# Mutations in a helical minibinder against ribosomal protein bL17

The target was large ribosomal subunit protein bL17 of Mesomycoplasma hyopneumoniae: MANPHQIYRHDAAWDRQVFRSLATSLILHGHIKTTLDRAKRLRSVVEKLITKAKKNDLAARRQILSFLYGQKTKAGIKVMPYLFNKVAPRYQERNGGYTRIVRIPSRLGDNSKMAIIELV

The starting design was a 93-residue minibinder: GEAVEEALEELKEIYQEALEEAFNAHEKIYKELMDAAFDVIGKKYPGDMEKIDEAIEEVYEVISEAVMDGYEEVKEEIFDIYVEAWEAIEALN

Predicted complex (target, then binder):
């Protein structure tokens, strides 16, 4: 019989924090390895963040910081200047298509479909 | 028995829902505090994105850490309540 200390780690709040951490990592490092399903979802969110950052104004900063709740303080601090000053300028002449997804072999433990998502 | 096992499964669901509600409430607090900080910072340094970014960095560090610490404390309180309820229900076997 399960005891009270045997609880699931994957509640909705935890999943949202992991997802935001992956988005932060993609922006900071330019690529991440994750499941294919997460990579597809990250593409939509990160490309929207980059599009907002291209405006380089206070409203964009407000919206992006609202997204960063729950991130490690060091990563959250670093992502803002990096996104606005390094990443967004790269794409000023492009409307969307800032990422690509490349499938890689399935994860051995659970055979999950895996992918690398990267900034182009 | 079977009735107790069903009640324990319901308790797990109630616990998970309580954690989600606590997270959402703290996220709302974070957003409201950051919005207030943005209003002050924007008025102090109008149009100066470099100074705005410096001020935001400091405020984010303080606000983000304080709100997350508060959430972790509430999370522990919710878990303690869950454990007490679990033990009381299990004692009905």
């Amino acid at each position: 019989m399960a005891n009270p200390h045997q609880i699931y780690r994957h509640d909705a709040a935890w999943d949202r924090q992991v997802f935001r951490s992956l988005a932060t990592s993609l922006i900071l490092h330019g690529h991440i390895k994750t499941t294919l399903d997460r990579a597809k979802r990250l593409r939509s969110v990160v490309e929207k963040l980059i599009t907002k950052a291209k405006k380089n104004d206070l409203a964009a900063r407000r919206q992006i910081l609202s997204f960063l709740y729950g991130q490690k303080t060091k990563a959250g601090i670093k992502v803002m200047p990096y996104l606005f000053n390094k990443v967004a300028p790269r794409y000023q002449e492009r409307n969307g298509g800032y990422t690509r997804i490349v499938r890689i072999p399935s994860r051995l433990g659970d055979n999950s479909k895996m992918a690398i998502i990267e900034l182009v | 028995g079977e009735a107790v096992e069903e009640a324990l499964e319901e308790l797990k669901e109630i616990y998970q829902e309580a954690l989600e509600e606590a997270f959402n409430a703290h996220e709302k607090i974070y957003k409201e505090l950051m919005d207030a900080a943005f209003d002050v910072i924007g008025k102090k340094y109008p149009g100066d994105m470099e100074k705005i970014d410096e001020a935001i960095e400091e405020v984010y560090e303080v606000i983000s850490e304080a709100v997350m610490d508060g959430y972790e404390e509430v999370k522990e309180e919710i878990f303690d309540i869950y454990v007490e309820a679990w033990e009381a229900i299990e004692a009905l076997n």

Two binder helices covered a site combining exposed hydrophobic side chains (target L58, L65 and Y69) with arginines (target R16, R20, R61 and R62). The binder's ends met the target's N-terminal loop. All structures and outcomes were computed, and none was measured experimentally.

## D53Y, E61S and Y71F

Weaker binding was computed for D53Y, E61S and Y71F, so the starting design remained the current lead. In helix 2, binder D53 had formed a salt bridge with target R61, binder E61 had rested against target T73 and I77, and binder Y71 had made only glancing contact. No reliable pose emerged, leaving the loss of charge pairing a plausible but unisolated cause.

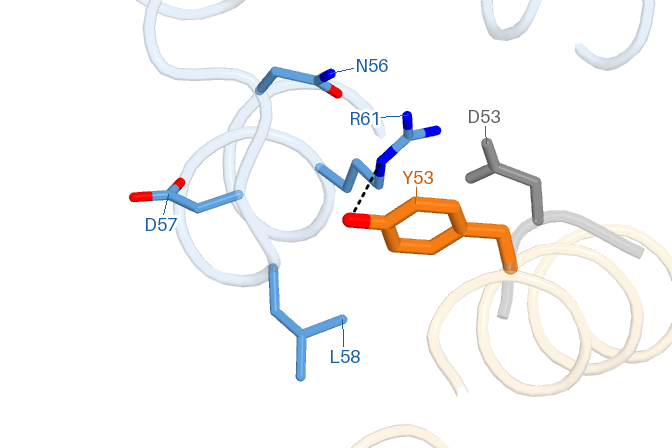
D53Y near target D57, L58 and R61, with the old side chain gray, the new one orange and target residues blue. Each close-up shows one of several predicted models, with close polar atoms joined by dashes; the text goes by what most predictions agree on, which may be fewer bonds.

## Y15M, Q16I and E61Y

Under Y15M, Q16I and E61Y, predicted affinity held steady, and the mutations were not kept. Methionine preserved the hydrophobic contact with target I7, which the isoleucine also grazed. Binder position 61 exchanged target T73 and I77 for K72 and K78, suggesting an adaptable edge of the interface.

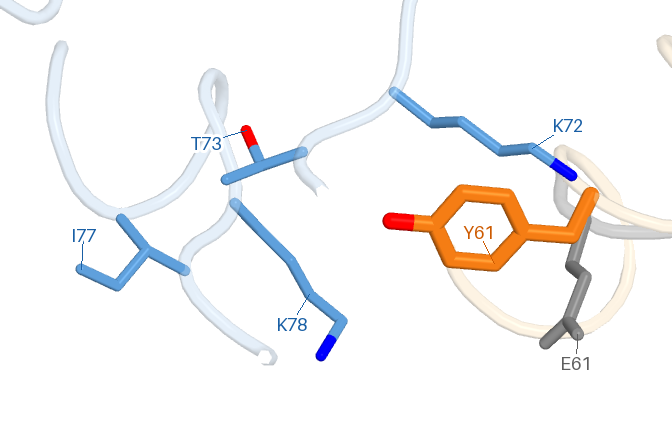
E61Y with target K72, T73, I77 and K78.

## E20Y, Y30F, E57I and W86Y

After E20Y, Y30F, E57I and W86Y, the candidate showed parity in modelled affinity with the current lead, which stood. In a shifted pose, binder position 20 traded its salt bridge with target R16 for packing against R9 and A13, and binder I57 reached target P81. Binder F30 lacked the hydroxyl that had bonded to the target L65 backbone, and binder Y86 made no lasting contact. Gains and losses may have cancelled.

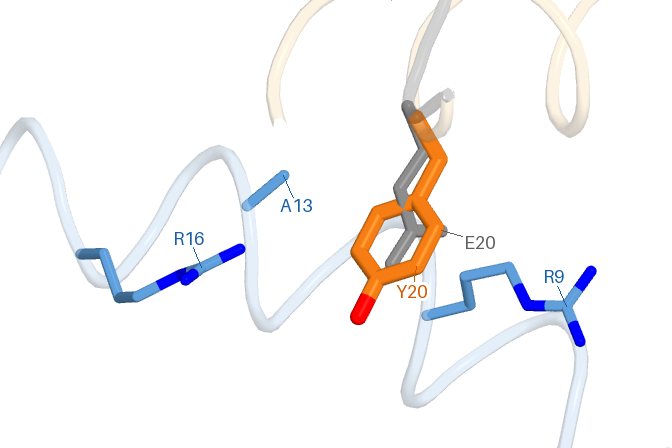
E20Y near target R9, A13 and R16, with the old binder superposed on the new pose.

## Q16Y

With Q16Y, the candidate was predicted to rank alongside the current lead and was set aside. Glutamine in helix 1 had only brushed target Y8, whereas the larger ring lay against target I7 and H10. Losses elsewhere, including the salt bridge from binder E20 to target R16, may have offset this packing.

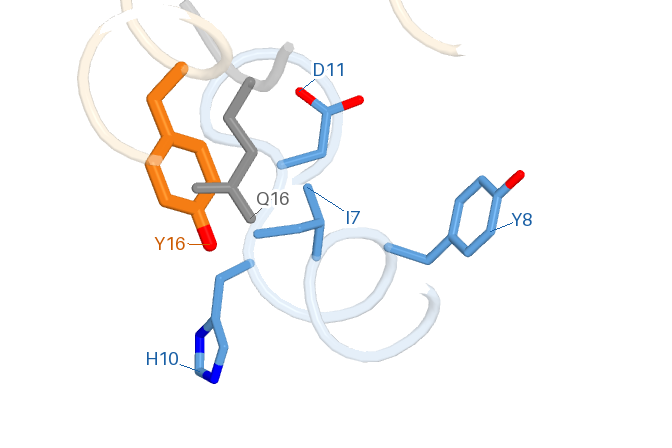
Q16Y with target I7, Y8, H10 and D11.

## Q16F, E27W and D53W

Relative to the current lead, Q16F, E27W and D53W were predicted to disfavor complex formation and were dropped. Binder Q16 had been peripheral, but binder E27 and D53 had paired with target R20 and R61, respectively. Bulky, neutral tryptophans could not replace those salt bridges, a possible explanation, although the new pose was too uncertain to interpret.

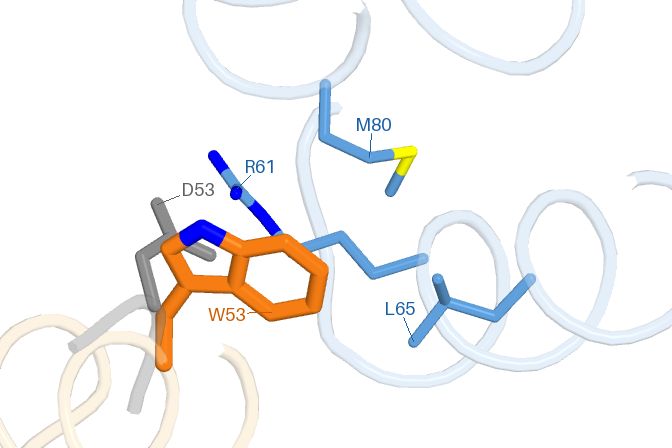
D53W with target R61, L65 and M80.

## Y60W, V67Y, Y71L and Y82I

There was reason to expect, with some doubt, that Y60W, V67Y, Y71L and Y82I weakened binding, and the current lead stayed. In a shifted pose, binder W60 spread across target L65, Y69, M80 and their neighbours but lost tyrosine's hydrogen bond to the target L68 backbone. Binder Y67 gained a hydrogen bond to target Y69, while binder F23 and E27 lost that ring. Binder L71 remained marginal, and position 82 lost target P4. Broader local packing apparently failed to repay the rearrangement.

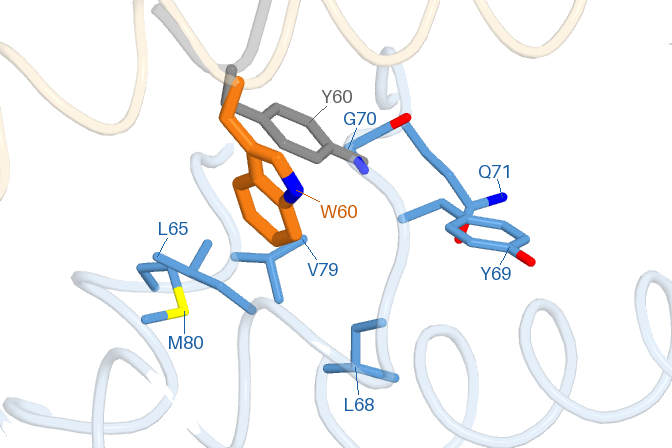
Y60W with target L65, L68, Y69, G70, V79 and M80.

## F38Y, D53Q and V83L

Weaker binding was computed for F38Y, D53Q and V83L, which were discarded. Binder F38 had nestled among target L58, R61, R62 and L65, whereas binder V83 had scarcely reached target P4. Adding a hydroxyl in the leucine patch or neutralizing the partner of target R61 could have been costly, but no dependable pose distinguished these possibilities.

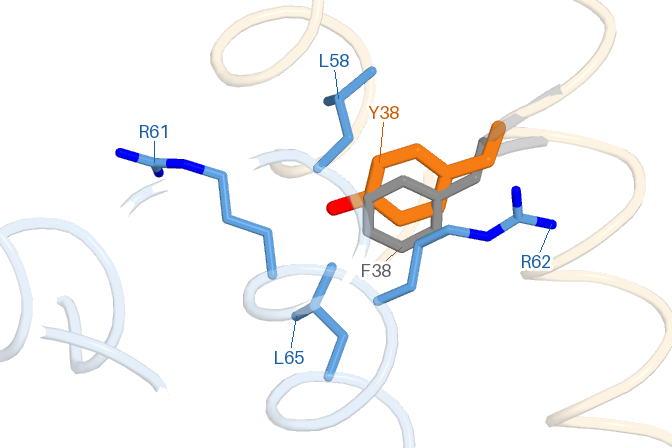
F38Y with target L58, R61, R62 and L65.

## K31N

Under K31N, predicted affinity rose sharply, and this candidate became the current lead. Lysine in helix 1 had simply leaned on target S66, whereas asparagine hydrogen-bonded to it, and binder M34 settled against target L65. A short, neutral amide probably suited this arginine-rich surface better than a long cation. The gain came despite losing the salt bridges from binder E20 and D39 to target R16 and R62.

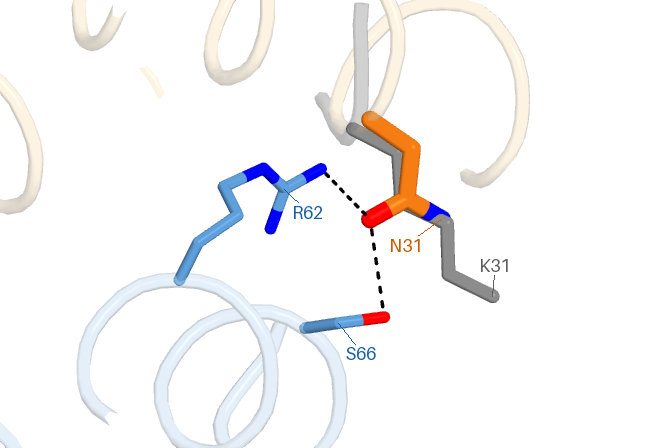
K31N with target R62 and S66.

## Q16E, M34Y, D35Q and F79W

After Q16E, M34Y, D35Q and F79W, the candidate showed a large loss in modelled affinity and was abandoned. Binder E16 had no stable partner, while the tyrosine retained target L65. Binder Q35 replaced a salt bridge to target R62 with a hydrogen bond, and position 79 moved from target H5 to P4 and R9. Binder F23 also lost target Q17 and Y69, suggesting a central disturbance that could not be assigned to one mutation.

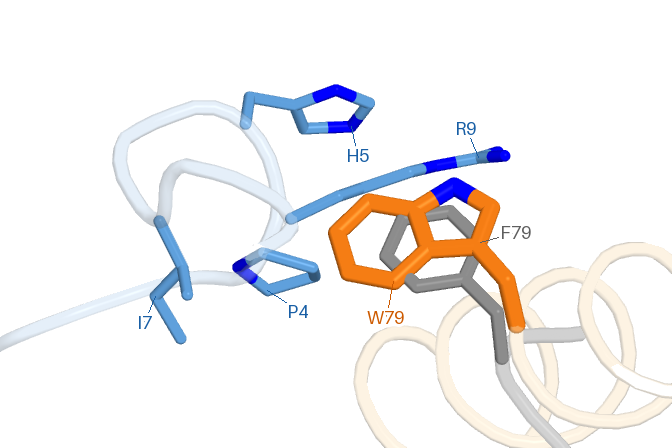
F79W with target P4, H5, I7 and R9.

## S64I

With S64I, the candidate was predicted to rank below the current lead and was not retained. Serine in helix 2 had hydrogen-bonded to the backbone of target G70. Isoleucine touched target Y69 instead, and binder M34 lost target L65. This target loop seemed better served by a small polar partner than by hydrophobic bulk.

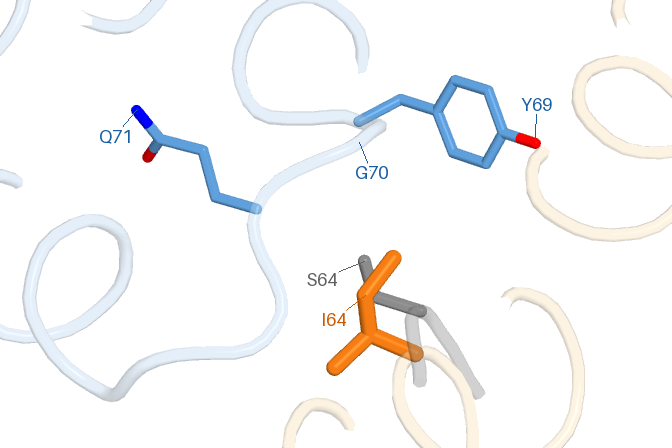
S64I with target Y69, G70 and Q71.

## Y30V, M49Y, Y60Q and E61V

Relative to the current lead, Y30V, M49Y, Y60Q and E61V were predicted to strongly disfavor complex formation and were rejected. Binder Y30 and Y60 had both packed against target L65 while bonding to the target backbone at L65 and L68, respectively. Binder V30 kept only target Y69, and binder Q60 packed less widely and bonded to the target Y69 backbone instead. Added packing at binder positions 49 and 61 apparently could not compensate.

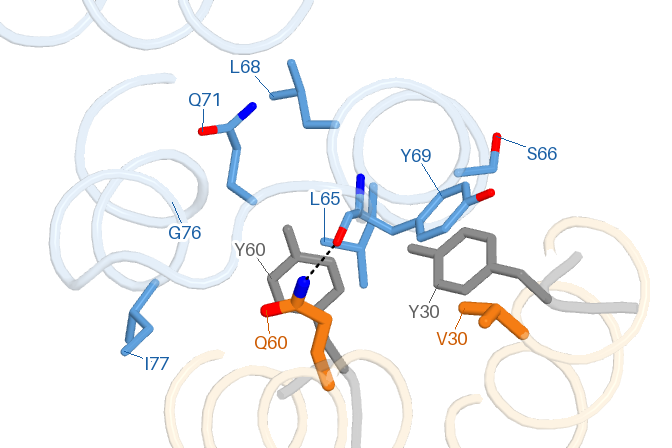
Y60Q and Y30V with target L65, S66, L68, Y69 and I77.

## Y30L, Y82W and W86L

There was reason to expect that Y30L, Y82W and W86L made binding far weaker, so none was carried forward. Binder L30 lost both packing and hydrogen bonding with target L65. Binder W82 added target M1 and P4, while position 86 gave up target A2 and P4 for M1. The pose shifted and the bond from binder N31 to target S66 disappeared, which may have compounded the local losses.

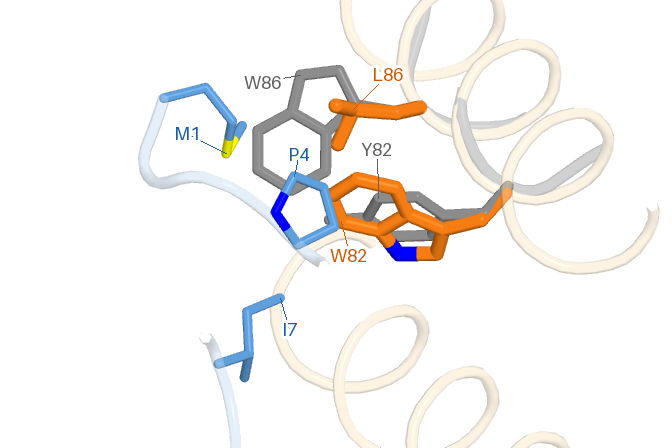
Y82W and W86L near target M1, P4 and I7, with the old binder superposed on the new pose.

## Q16E, Y30F, A66I and K75Y

Much weaker binding was computed for Q16E, Y30F, A66I and K75Y, leaving the current lead unchanged. Binder F30 lost target L65, and position 75 exchanged a salt bridge with target D11 for packing against Y8. Binder E16 and I66 made little or no contact. The missing hydroxyl may have mattered, but Y30F had been tolerated earlier with other mutations in a shifted pose, so any cost appeared to depend on context.

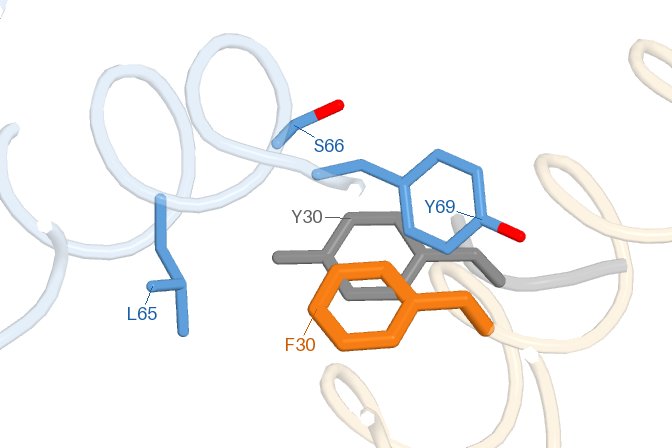
Y30F with target L65, S66 and Y69.

## Q16Y, D69N and E87Y

Under Q16Y, D69N and E87Y, predicted affinity went up, and all three joined K31N in the current lead. Previously marginal, binder position 16 now packed against target I7 and R9 and hydrogen-bonded to the latter's backbone. Binder Y87 gained target P4, a proline well suited to aromatic packing, while binder position 69 stayed unengaged. Because Q16Y alone had been neutral in the starting design, the gain could not be credited to it alone.

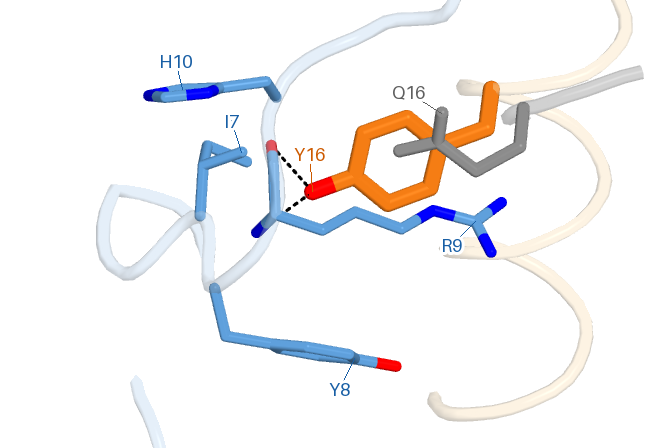
Q16Y with target I7, Y8, R9 and H10.

## E17D, E32K, V59A and F79H

After E17D, E32K, V59A and F79H, the candidate showed a slight gain in modelled affinity and became the current lead. The first three positions had no persistent target contact before or after. Binder H79 only skimmed target P4 and H5, where phenylalanine had packed against H5. Binder V83 gained target H5 and binder I56 gained target R61, but contacts with target I7 were lost. These exchanges did not clearly explain the gain.

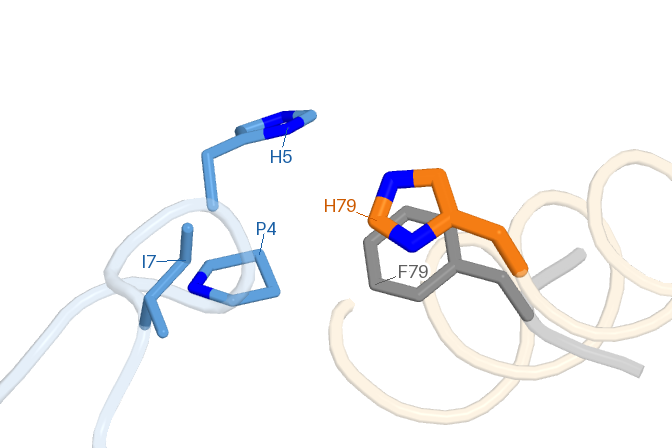
F79H with target P4, H5 and I7.

## The resulting design and the target's preferences

The best design carried Q16Y, E17D, K31N, E32K, V59A, D69N, F79H and E87Y, and was predicted to bind far better than the start, with a confidently modelled interface.

Its sequence was: GEAVEEALEELKEIYYDALEEAFNAHEKIYNKLMDAAFDVIGKKYPGDMEKIDEAIEEAYEVISEAVMNGYEEVKEEIHDIYVEAWYAIEALN

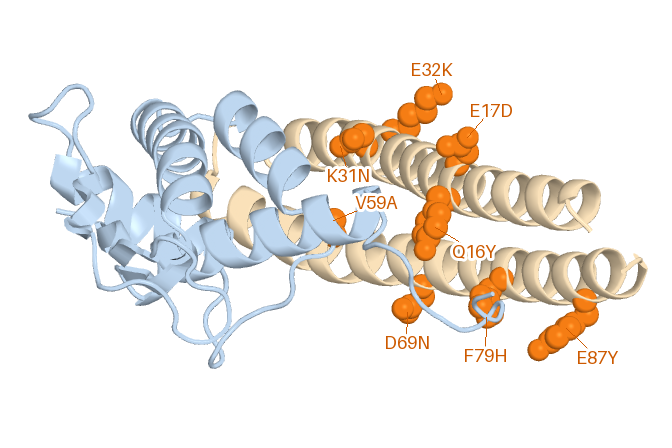
The final complex, with the target pale blue, the binder pale orange and side chains differing from the start as orange spheres.

The predictions favored aromatic packing around target L65 and Y69, supported by well-placed hydrogen bonds. Single mutations gave the clearest evidence: a short, neutral amide at binder position 31 facing target S66, and a small hydroxyl at binder position 64 facing target G70. Combined mutations suggested keeping binder Y30 and Y60 for packing and backbone bonding, F38 for the leucine patch, and acidic E27, D35 and D53 opposite target R20, R62 and R61. Binder F23 packed centrally but was never varied, while aromatic binder positions 16, 82, 86 and 87 engaged the target's N-terminal loop.

The predictions argued against lysine at binder position 31, isoleucine at 64 and, less directly, removing the central rings or neutralizing those acids. Not every salt bridge was needed, and extra bulk generally brought no predicted benefit when it displaced the central hydrogen bonds.